The frizzled (FZ) domain of human atrial natriuretic peptide-converting enzyme poses a problem of mixed chemistry. Its largely helical site places aliphatic side chains beside small hydroxyl groups and charged residues, and a binder must cover this surface without burying polar groups unpaired. The designs ranked here are variants of a 73-residue minibinder that meets the site with two helices. All structures and binding effects come from computation, and none has been measured.

Target sequence: NNCSQCEPITLELCMNLPYNSTSYPNYFGHRTQKEASISWESSLFPALVQTNCYKYLMFFSCTILVPKCDVNTGEHIPPCRALCEHSKERCESVLGIVGLQWPEDTDCSQFPEENSDNQTCLMP

Starting binder sequence: NNNDGGDDSEEQRRKRKLEREFRKILRNLKKLKAKVERQGANGELSDDEFKFLIDLIGMFLDYNYEQLRKALQ

Predicted complex (target, then binder):
């Protein structure tokens, strides 16, 4: 099960990660990297990244779109909750200025806190 | 709606949905820009505030126009 589910990352926007394999469905329910890419380009997040509201917004976005695949278990290794919360805290106000809302699908409570529960998670 | 092309038909439906969404966002960004321009003309914004807001709105407008061009291809 484990090895058959991981695949190499092919999204150009996510080639600068400290990991190189991913699995699907991702945290947004996309079934393929192509579907994830289309969803990204269809959002205003590329413009939001250009505003530099948060240094690690692109890293966080990639952990959602191409989640790290644990080759031993085949399961995702999630972003840490703090990464999600910092992304929202730093960038939500920028969206608010232009009359847009932070996506509801990015509920940070779904991600583990750093350290204390024997579950690894990703931080930049 | 029930088309035999599969991927092509779903992609065209997605493009039409995107066009509608980005046109809605475009209208809202234009309204915001006009509001900021009025506030600047009325002396309600400092020069720094005005420049920041116009530049920020411009970034989202540029991306929105690009997405509309892609959806209409």
């Amino acid at each position: 099960n484990n090895c058959s589910q991981c695949e190499p990352i092919t999204l150009e926007l996510c080639m600068n990660l400290p990991y190189n394999s991913t699995s699907y469905p991702n945290y947004f329910g996309h079934r393929t990297q192509k579907e994830a890419s289309i969803s990204w380009e269809s959002s205003l997040f590329p413009a939001l990244v250009q505003t530099n509201c948060y240094k690690y917004l692109m890293f966080f976005s990639c952990t959602i779109l191409v989640p790290k695949c644990d080759v031993n278990t085949g399961e995702h290794i999630p972003p840490c909750r703090a990464l999600c919360e910092h992304s929202k805290e730093r960038c939500e106000s920028v969206l608010g200025i232009v009359g847009l809302q932070w996506p509801e699908d990015t509920d940070c409570s779904q991600f583990p806190e750093e350290n204390s529960d024997n579950q690894t998670c990703l931080m930049p | 709606n029930n088309n035999d092309g599969g991927d092509d038909s779903e992609e065209q439906r997605r493009k039409r949905k995107l066009e509608r969404e980005f046109r809605k966002i475009l209208r809202n960004l234009k309204k915001l820009k006009a509001k900021v321009e009025r506030q600047g003309a009325n002396g309600e914004l400092s020069d720094d505030e005005f420049k920041f807001l116009i530049d920020l709105i411009g970034m989202f407008l540029d991306y929105n126009y690009e997405q509309l061009r892609k959806a209409l291809q």

Each trial alters the best design so far, initially the starting binder, and its substitutions are carried forward only if predicted binding improves.

Trial 1 makes p.Phe22Ile/p.Phe60Trp. Binder Phe22, in helix 1, rests on target Ser42 and Leu44, while Phe60, in helix 2, sits among target Leu44, Ala47, Leu48, Thr51, Val94, Leu95 and Val98. Swapping in the pair gives a far weaker predicted binder. No reliable bound arrangement emerges. The indole may be too large for the space around position 60, but the trial does not separate the two substitutions.

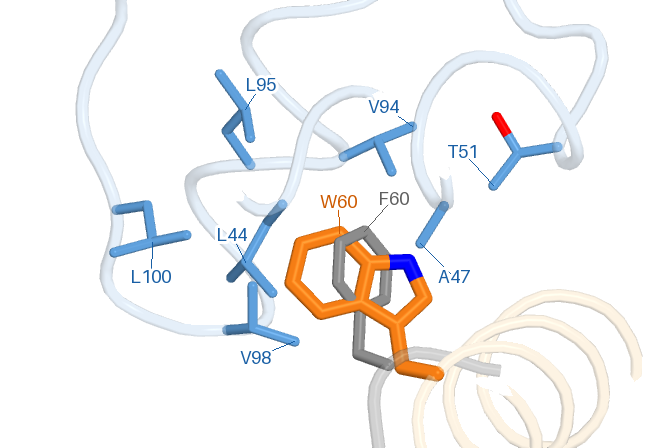
Binder p.Phe60Trp with target Leu44, Ala47, Thr51, Val94, Leu95, Val98 and Leu100; in close-ups the old side chain is gray, the new one orange and target residues blue. These views use one predicted model apiece and draw its polar contacts as dashes; the text goes by what most predictions agree on, which may be fewer bonds.

Trial 2 introduces p.Leu18His in helix 1, where the leucine lies against target Ser42. The variant's predicted affinity seems about the same as that of the best design so far. Histidine keeps the contact and adds a hydrogen bond to the serine, which may only repay the cost of taking both polar groups out of water.

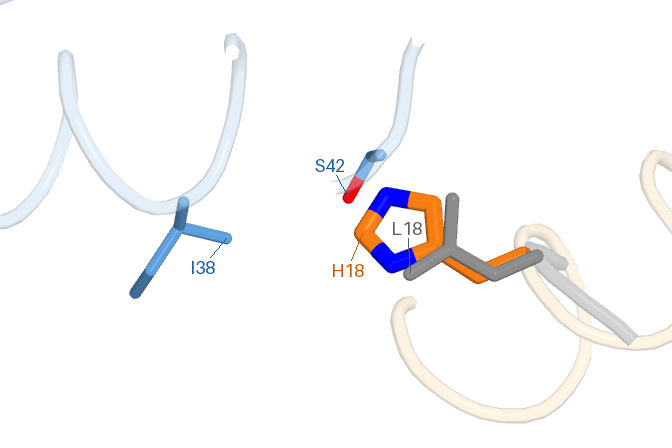
Binder p.Leu18His with target Ile38 and Ser42.

Trial 3 tests p.Phe22Gln, replacing the ring that meets target Ser42 and Leu44. This variant is predicted to bind far less tightly than the best design so far. Its placement on the target is unresolved. A flexible polar amide is probably a poor replacement for nonpolar bulk here, either at the interface or within the binder's own fold.

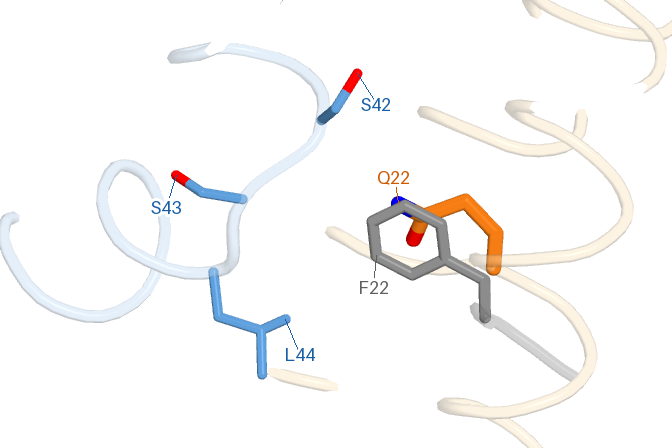
Binder p.Phe22Gln with target Ser42, Ser43 and Leu44.

Trial 4 combines p.Arg14Glu/p.Phe60Val/p.Tyr63Asn. Binder Arg14, in helix 1, grazes target Ile38, and Phe60 occupies the nonpolar patch. Binder Tyr63, in helix 2, hydrogen bonds to the backbone of target Glu41 and Ser43 and covers Leu44, Pro46 and Ala47. With these substitutions, the modelled binder appears to bind far less tightly. No dependable complex is obtained. Losing both aromatic rings is a plausible cause, although the charge reversal may contribute.

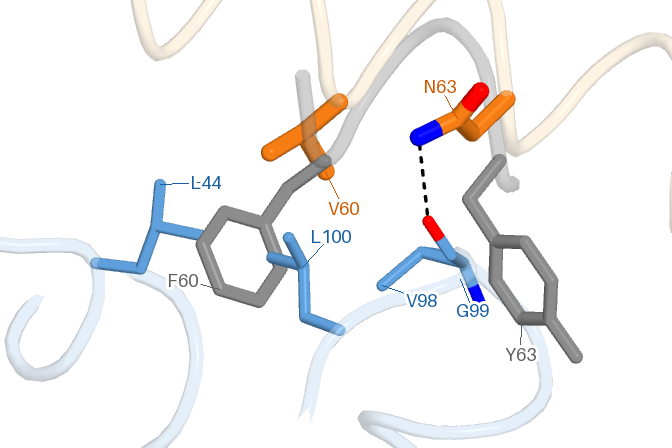
Binder p.Phe60Val/p.Tyr63Asn with target Leu44, Val98, Gly99 and Leu100, the old binder superposed on the new pose.

Trial 5 makes p.Leu56Ala in helix 2, where the leucine contacts target Thr51, Val94, Ile97 and Val98. The net prediction is far poorer binding. The binder has no well-defined position on the target, which suggests that a methyl group cannot span the nonpolar surface that leucine covers.

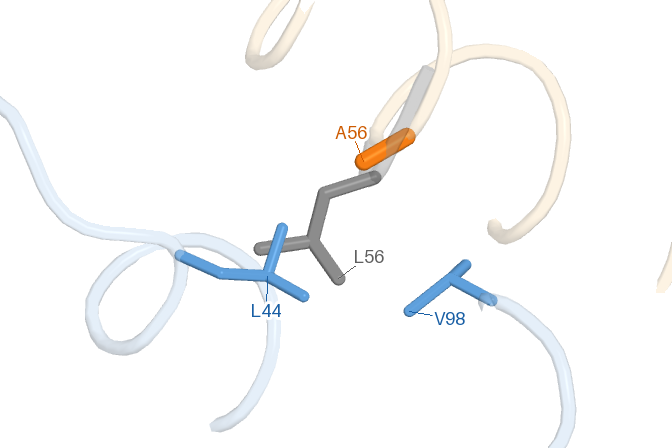
Binder p.Leu56Ala with target Leu44 and Val98, the old binder superposed on the new pose.

Trial 6 pairs p.Arg14Tyr/p.Asn28Lys in helix 1. The arginine only brushes target Ile38, and the asparagine has no persistent partner. Exchanging both leaves a design expected to bind much like the best so far. Binder Tyr14 settles on target Ile38 and Lys28 just reaches target Gly99 and Leu100, but binder Leu56 and Phe60 lose some packing, so small gains and losses may cancel.

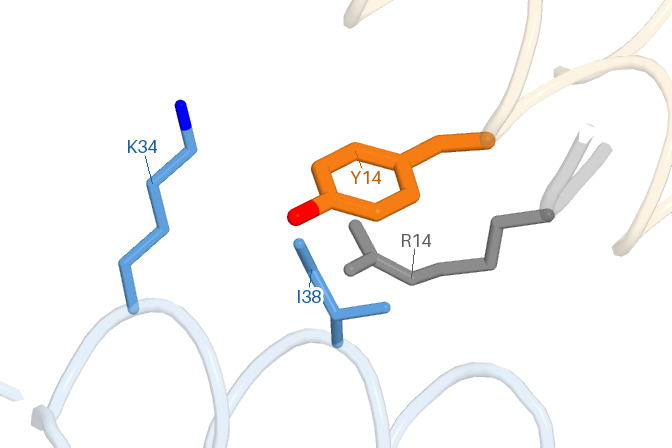
Binder p.Arg14Tyr with target Lys34 and Ile38.

Trial 7 makes p.Arg14Tyr/p.Leu18Ala/p.Leu32Lys along helix 1. The old residues respectively skim target Ile38, rest on Ser42 and rest on Val98. Computed affinity is higher, and this variant becomes the best design so far. Binder Tyr14 hydrogen bonds to target Glu35 and lies against Glu35, Ile38 and Ser39, while binder Ala18 scarcely reaches target Ser42. Binder Lys32 keeps the contact with target Val98 and hydrogen bonds to the Ile97 backbone. Lysine may suit this edge because it offers a nonpolar stem with a polar tip, but no substitution is isolated, and Tyr14 brings no net gain in trial 6.

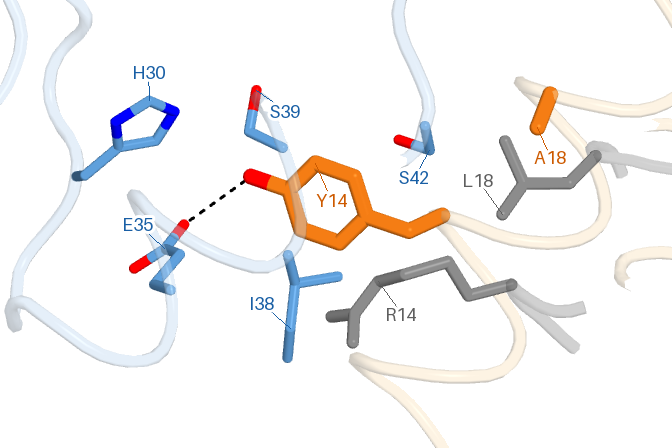
Binder p.Arg14Tyr/p.Leu18Ala with target His30, Glu35, Ile38, Ser39 and Ser42.

Trial 8 introduces p.Leu29Trp in helix 1, where the leucine now touches target Val98 and Leu100. The variant is predicted to bind far less tightly than the best design so far. Its contacts cannot be assigned reliably. The rigid indole probably overfills a space that fits leucine.

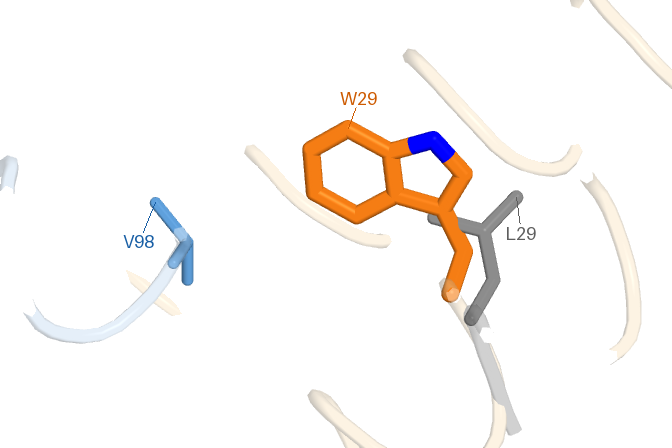
Binder p.Leu29Trp with target Val98, the old binder superposed on the new pose.

Trial 9 tests p.Glu21Arg/p.Phe22Ile in helix 1. The glutamate makes no lasting contact, and the phenylalanine lies on target Ser42, Ser43 and Leu44. With this pair, the modelled binder appears to bind more tightly, and both substitutions are carried forward. Binder Arg21 hydrogen bonds to target Ser42, Ile22 retains contact with that serine, and binder Glu11 gains a salt bridge to target Lys34. The new polar contacts may explain the gain, though the credit cannot be divided. The tolerance of Ile22 here points to Trp60 as the likelier liability in trial 1.

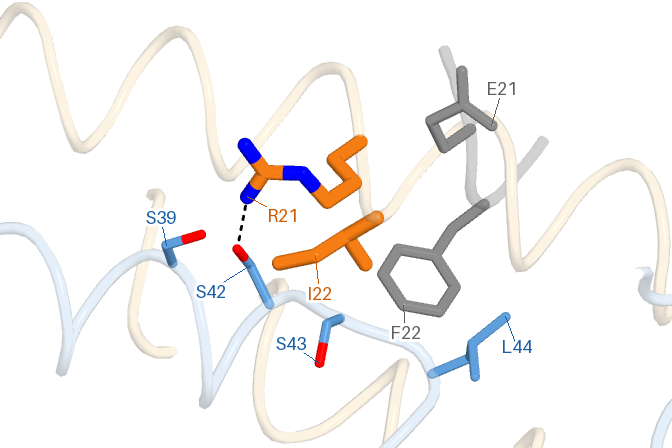
Binder p.Glu21Arg/p.Phe22Ile with target Ser39, Ser42, Ser43 and Leu44.

Trial 10 makes p.Leu29Phe/p.Lys32Phe. The leucine meets target Val98 and Leu100, and the lysine lies along target Val98 and Gly99. The computed result is much poorer binding, with no trustworthy bound geometry. Crowding by a ring at position 29 would agree with trial 8, although Phe32 may share the responsibility.

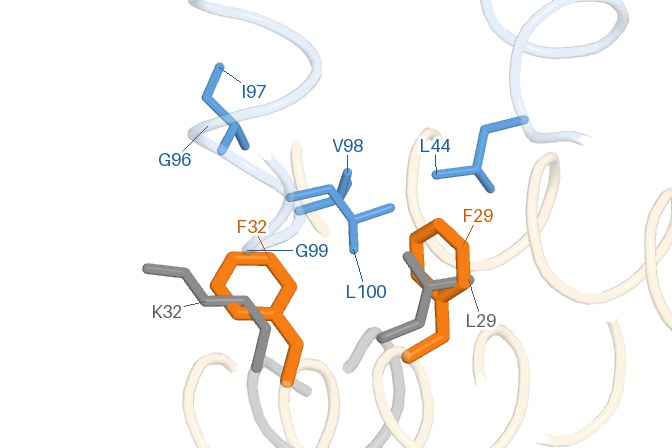
Binder p.Leu29Phe/p.Lys32Phe with target Leu44, Gly96, Ile97, Val98, Gly99 and Leu100.

Trial 11 places p.Asp7Glu in a binder loop, at a residue with no regular target partner. The exchange yields a design predicted to bind about as well as the best so far. Glutamate only grazes target Lys34, and the same charge on a slightly longer loop side chain probably matters little.

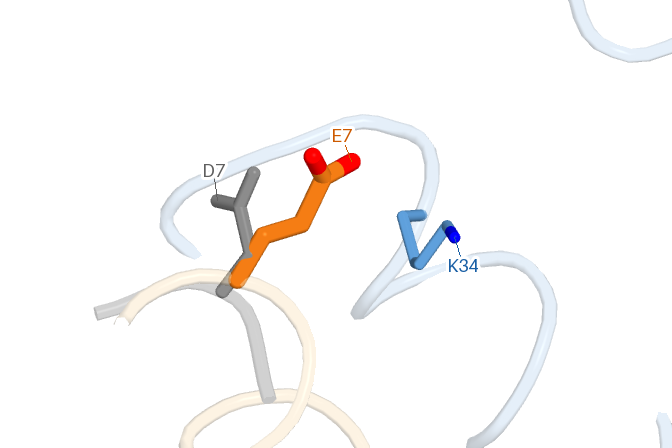
Binder p.Asp7Glu with target Lys34.

Trial 12 combines p.Tyr14Leu/p.Leu45Ile/p.Tyr65Phe. Binder Tyr14 hydrogen bonds to target Glu35 and rests on Glu35 and Ile38. Neither binder Leu45, in a loop, nor Tyr65, in helix 2, consistently touches the target. Predicted affinity seems unchanged. Binder Leu14 preserves the packing without the hydrogen bond, and the other two positions remain outside the interface, suggesting that the hydroxyl at position 14 is dispensable.

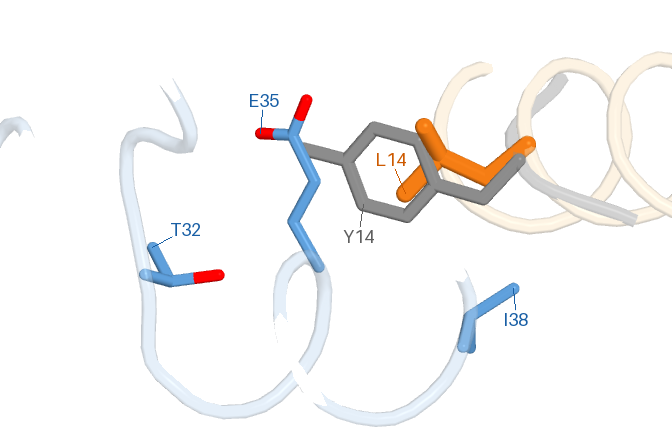
Binder p.Tyr14Leu with target Thr32, Glu35 and Ile38.

Trial 13 tests p.Asn28Lys alone, at an asparagine that now lightly touches target Val98, Gly99 and Leu100. This variant is expected to bind about as tightly as the best design so far. Lysine lies against target Leu100, but, as in trial 6, contact at this margin appears to add little.

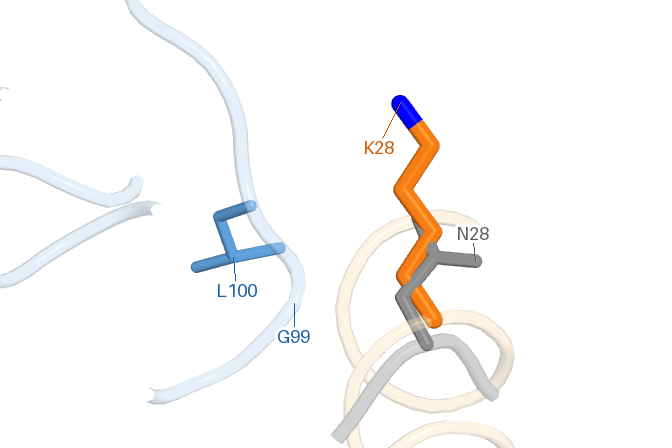
Binder p.Asn28Lys with target Gly99 and Leu100.

Trial 14 makes p.Tyr14Arg/p.Ala18Ser/p.Arg21Ser. The tyrosine engages target Glu35 and Ile38, the alanine skims target Ile38 and Ser42, and the arginine hydrogen bonds to that serine. With all three replaced, the modelled binder appears to bind about as tightly. Binder Arg14 forms a salt bridge with target Glu35 but approaches the like charge of target Arg31. Binder Ser18 stays marginal, and Ser21 hydrogen bonds to the target Ser42 backbone. The salt bridge from binder Glu11 to target Lys34 is lost, so one polar network may simply replace another of similar worth.

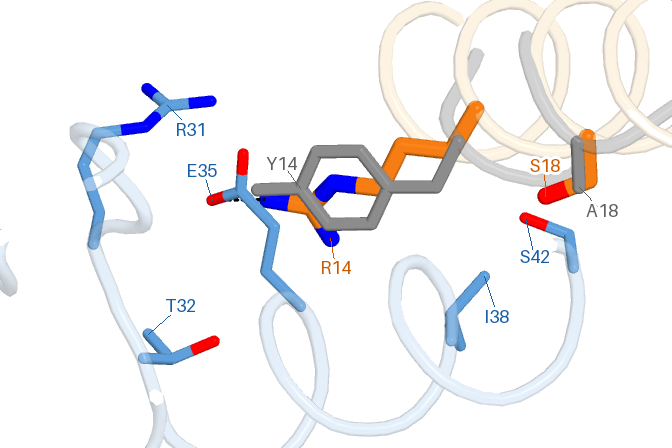
Binder p.Tyr14Arg/p.Ala18Ser with target Arg31, Thr32, Glu35, Ile38 and Ser42.

Trial 15 introduces p.Asn64Pro in helix 2, where the asparagine just reaches target Ser43. Overall, predicted binding is essentially unaffected. Proline makes no sustained contact with the target. It usually destabilizes a helix, and the contacts do not explain why it is tolerated here.

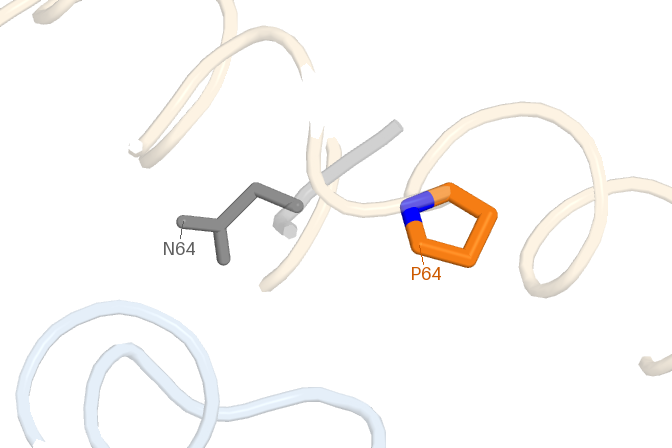
Binder p.Asn64Pro, the old binder superposed on the new pose, with no target residue near enough to draw.

Trial 16 combines p.Arg21Ala/p.Ile22His/p.Leu56Ile. The arginine hydrogen bonds to target Ser42, the isoleucine rests on the same serine, and the leucine covers target Ile97 and Val98. Swapping in the three gives a weaker predicted binder. Binder Ala21 loses the hydrogen bond, His22 still touches target Ser42, and binder Ile56 meets target Thr51, Val94 and Ile97 but not Val98. The salt bridge to target Lys34 also disappears. Lost polar contacts, greater polarity at position 22 and β-branching at position 56 could each contribute.

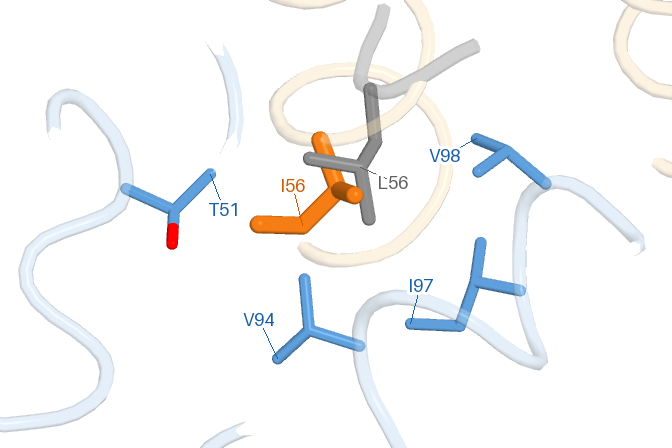
Binder p.Leu56Ile with target Thr51, Val94, Ile97 and Val98.

Trial 17 makes p.Leu53Ile in helix 2, where the leucine has only glancing contact with target Ile97. Computed affinity is higher than that of the best design so far, and the substitution is kept. Binder Ile53 now sits against target Ile97. Moving the branch closer to the backbone probably improves the fit without changing side-chain volume.

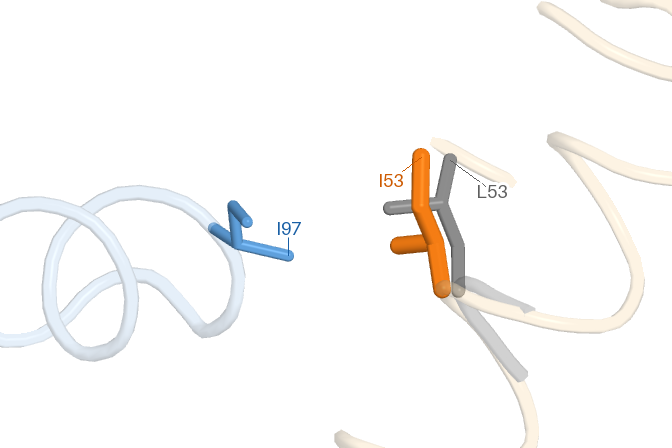
Binder p.Leu53Ile with target Ile97.

The best design overall is that of trial 17, which carries p.Arg14Tyr/p.Leu18Ala/p.Glu21Arg/p.Phe22Ile/p.Leu32Lys/p.Leu53Ile. It ranks far above the start in predicted binding, and its interface is modelled with confidence.

Final binder sequence: NNNDGGDDSEEQRYKRKAERRIRKILRNLKKKKAKVERQGANGELSDDEFKFIIDLIGMFLDYNYEQLRKALQ

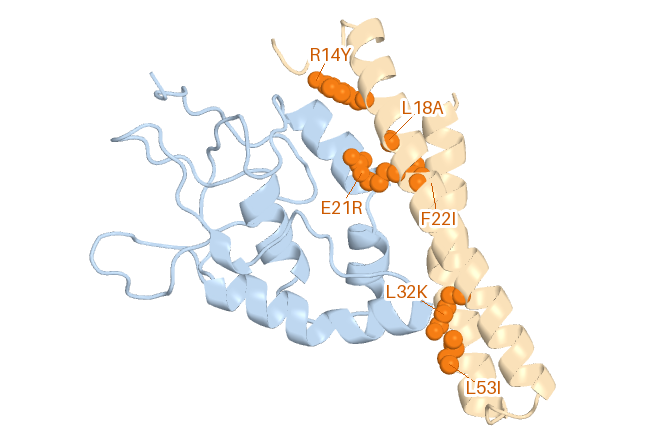
The whole final complex, with the target pale blue, the binder pale orange and side chains that differ from the start as orange spheres.

The predictions favor a binder that closely fits the target's nonpolar surface around Leu44, Ala47, Leu48, Ile97, Val98 and Leu100. Binder Phe60, Leu56 and Leu29 appear to carry this interface, supported by Ile25 and Ile57, with isoleucine preferred to leucine at position 53. Binder position 22 seems to need a nonpolar side chain, though not necessarily a ring. Binder Tyr63 combines packing with a hydrogen bond to the target Glu41 backbone, but its contribution is never isolated.

Around this core, the predictions favor designs with long side chains ending in polar groups, such as binder Arg21 at target Ser42 and binder Lys32 at target Ile97 to Gly99, although both enter alongside other substitutions. Binder positions 14, 18 and 28 accept varied chemistry, and an added hydrogen bond or salt bridge does not ensure a predicted gain. The predictions argue against tryptophan at binder position 29, alanine at 56 and glutamine at 22. Less directly, they also disfavor phenylalanine at 29 and 32 together, and either enlarging or shrinking Phe60.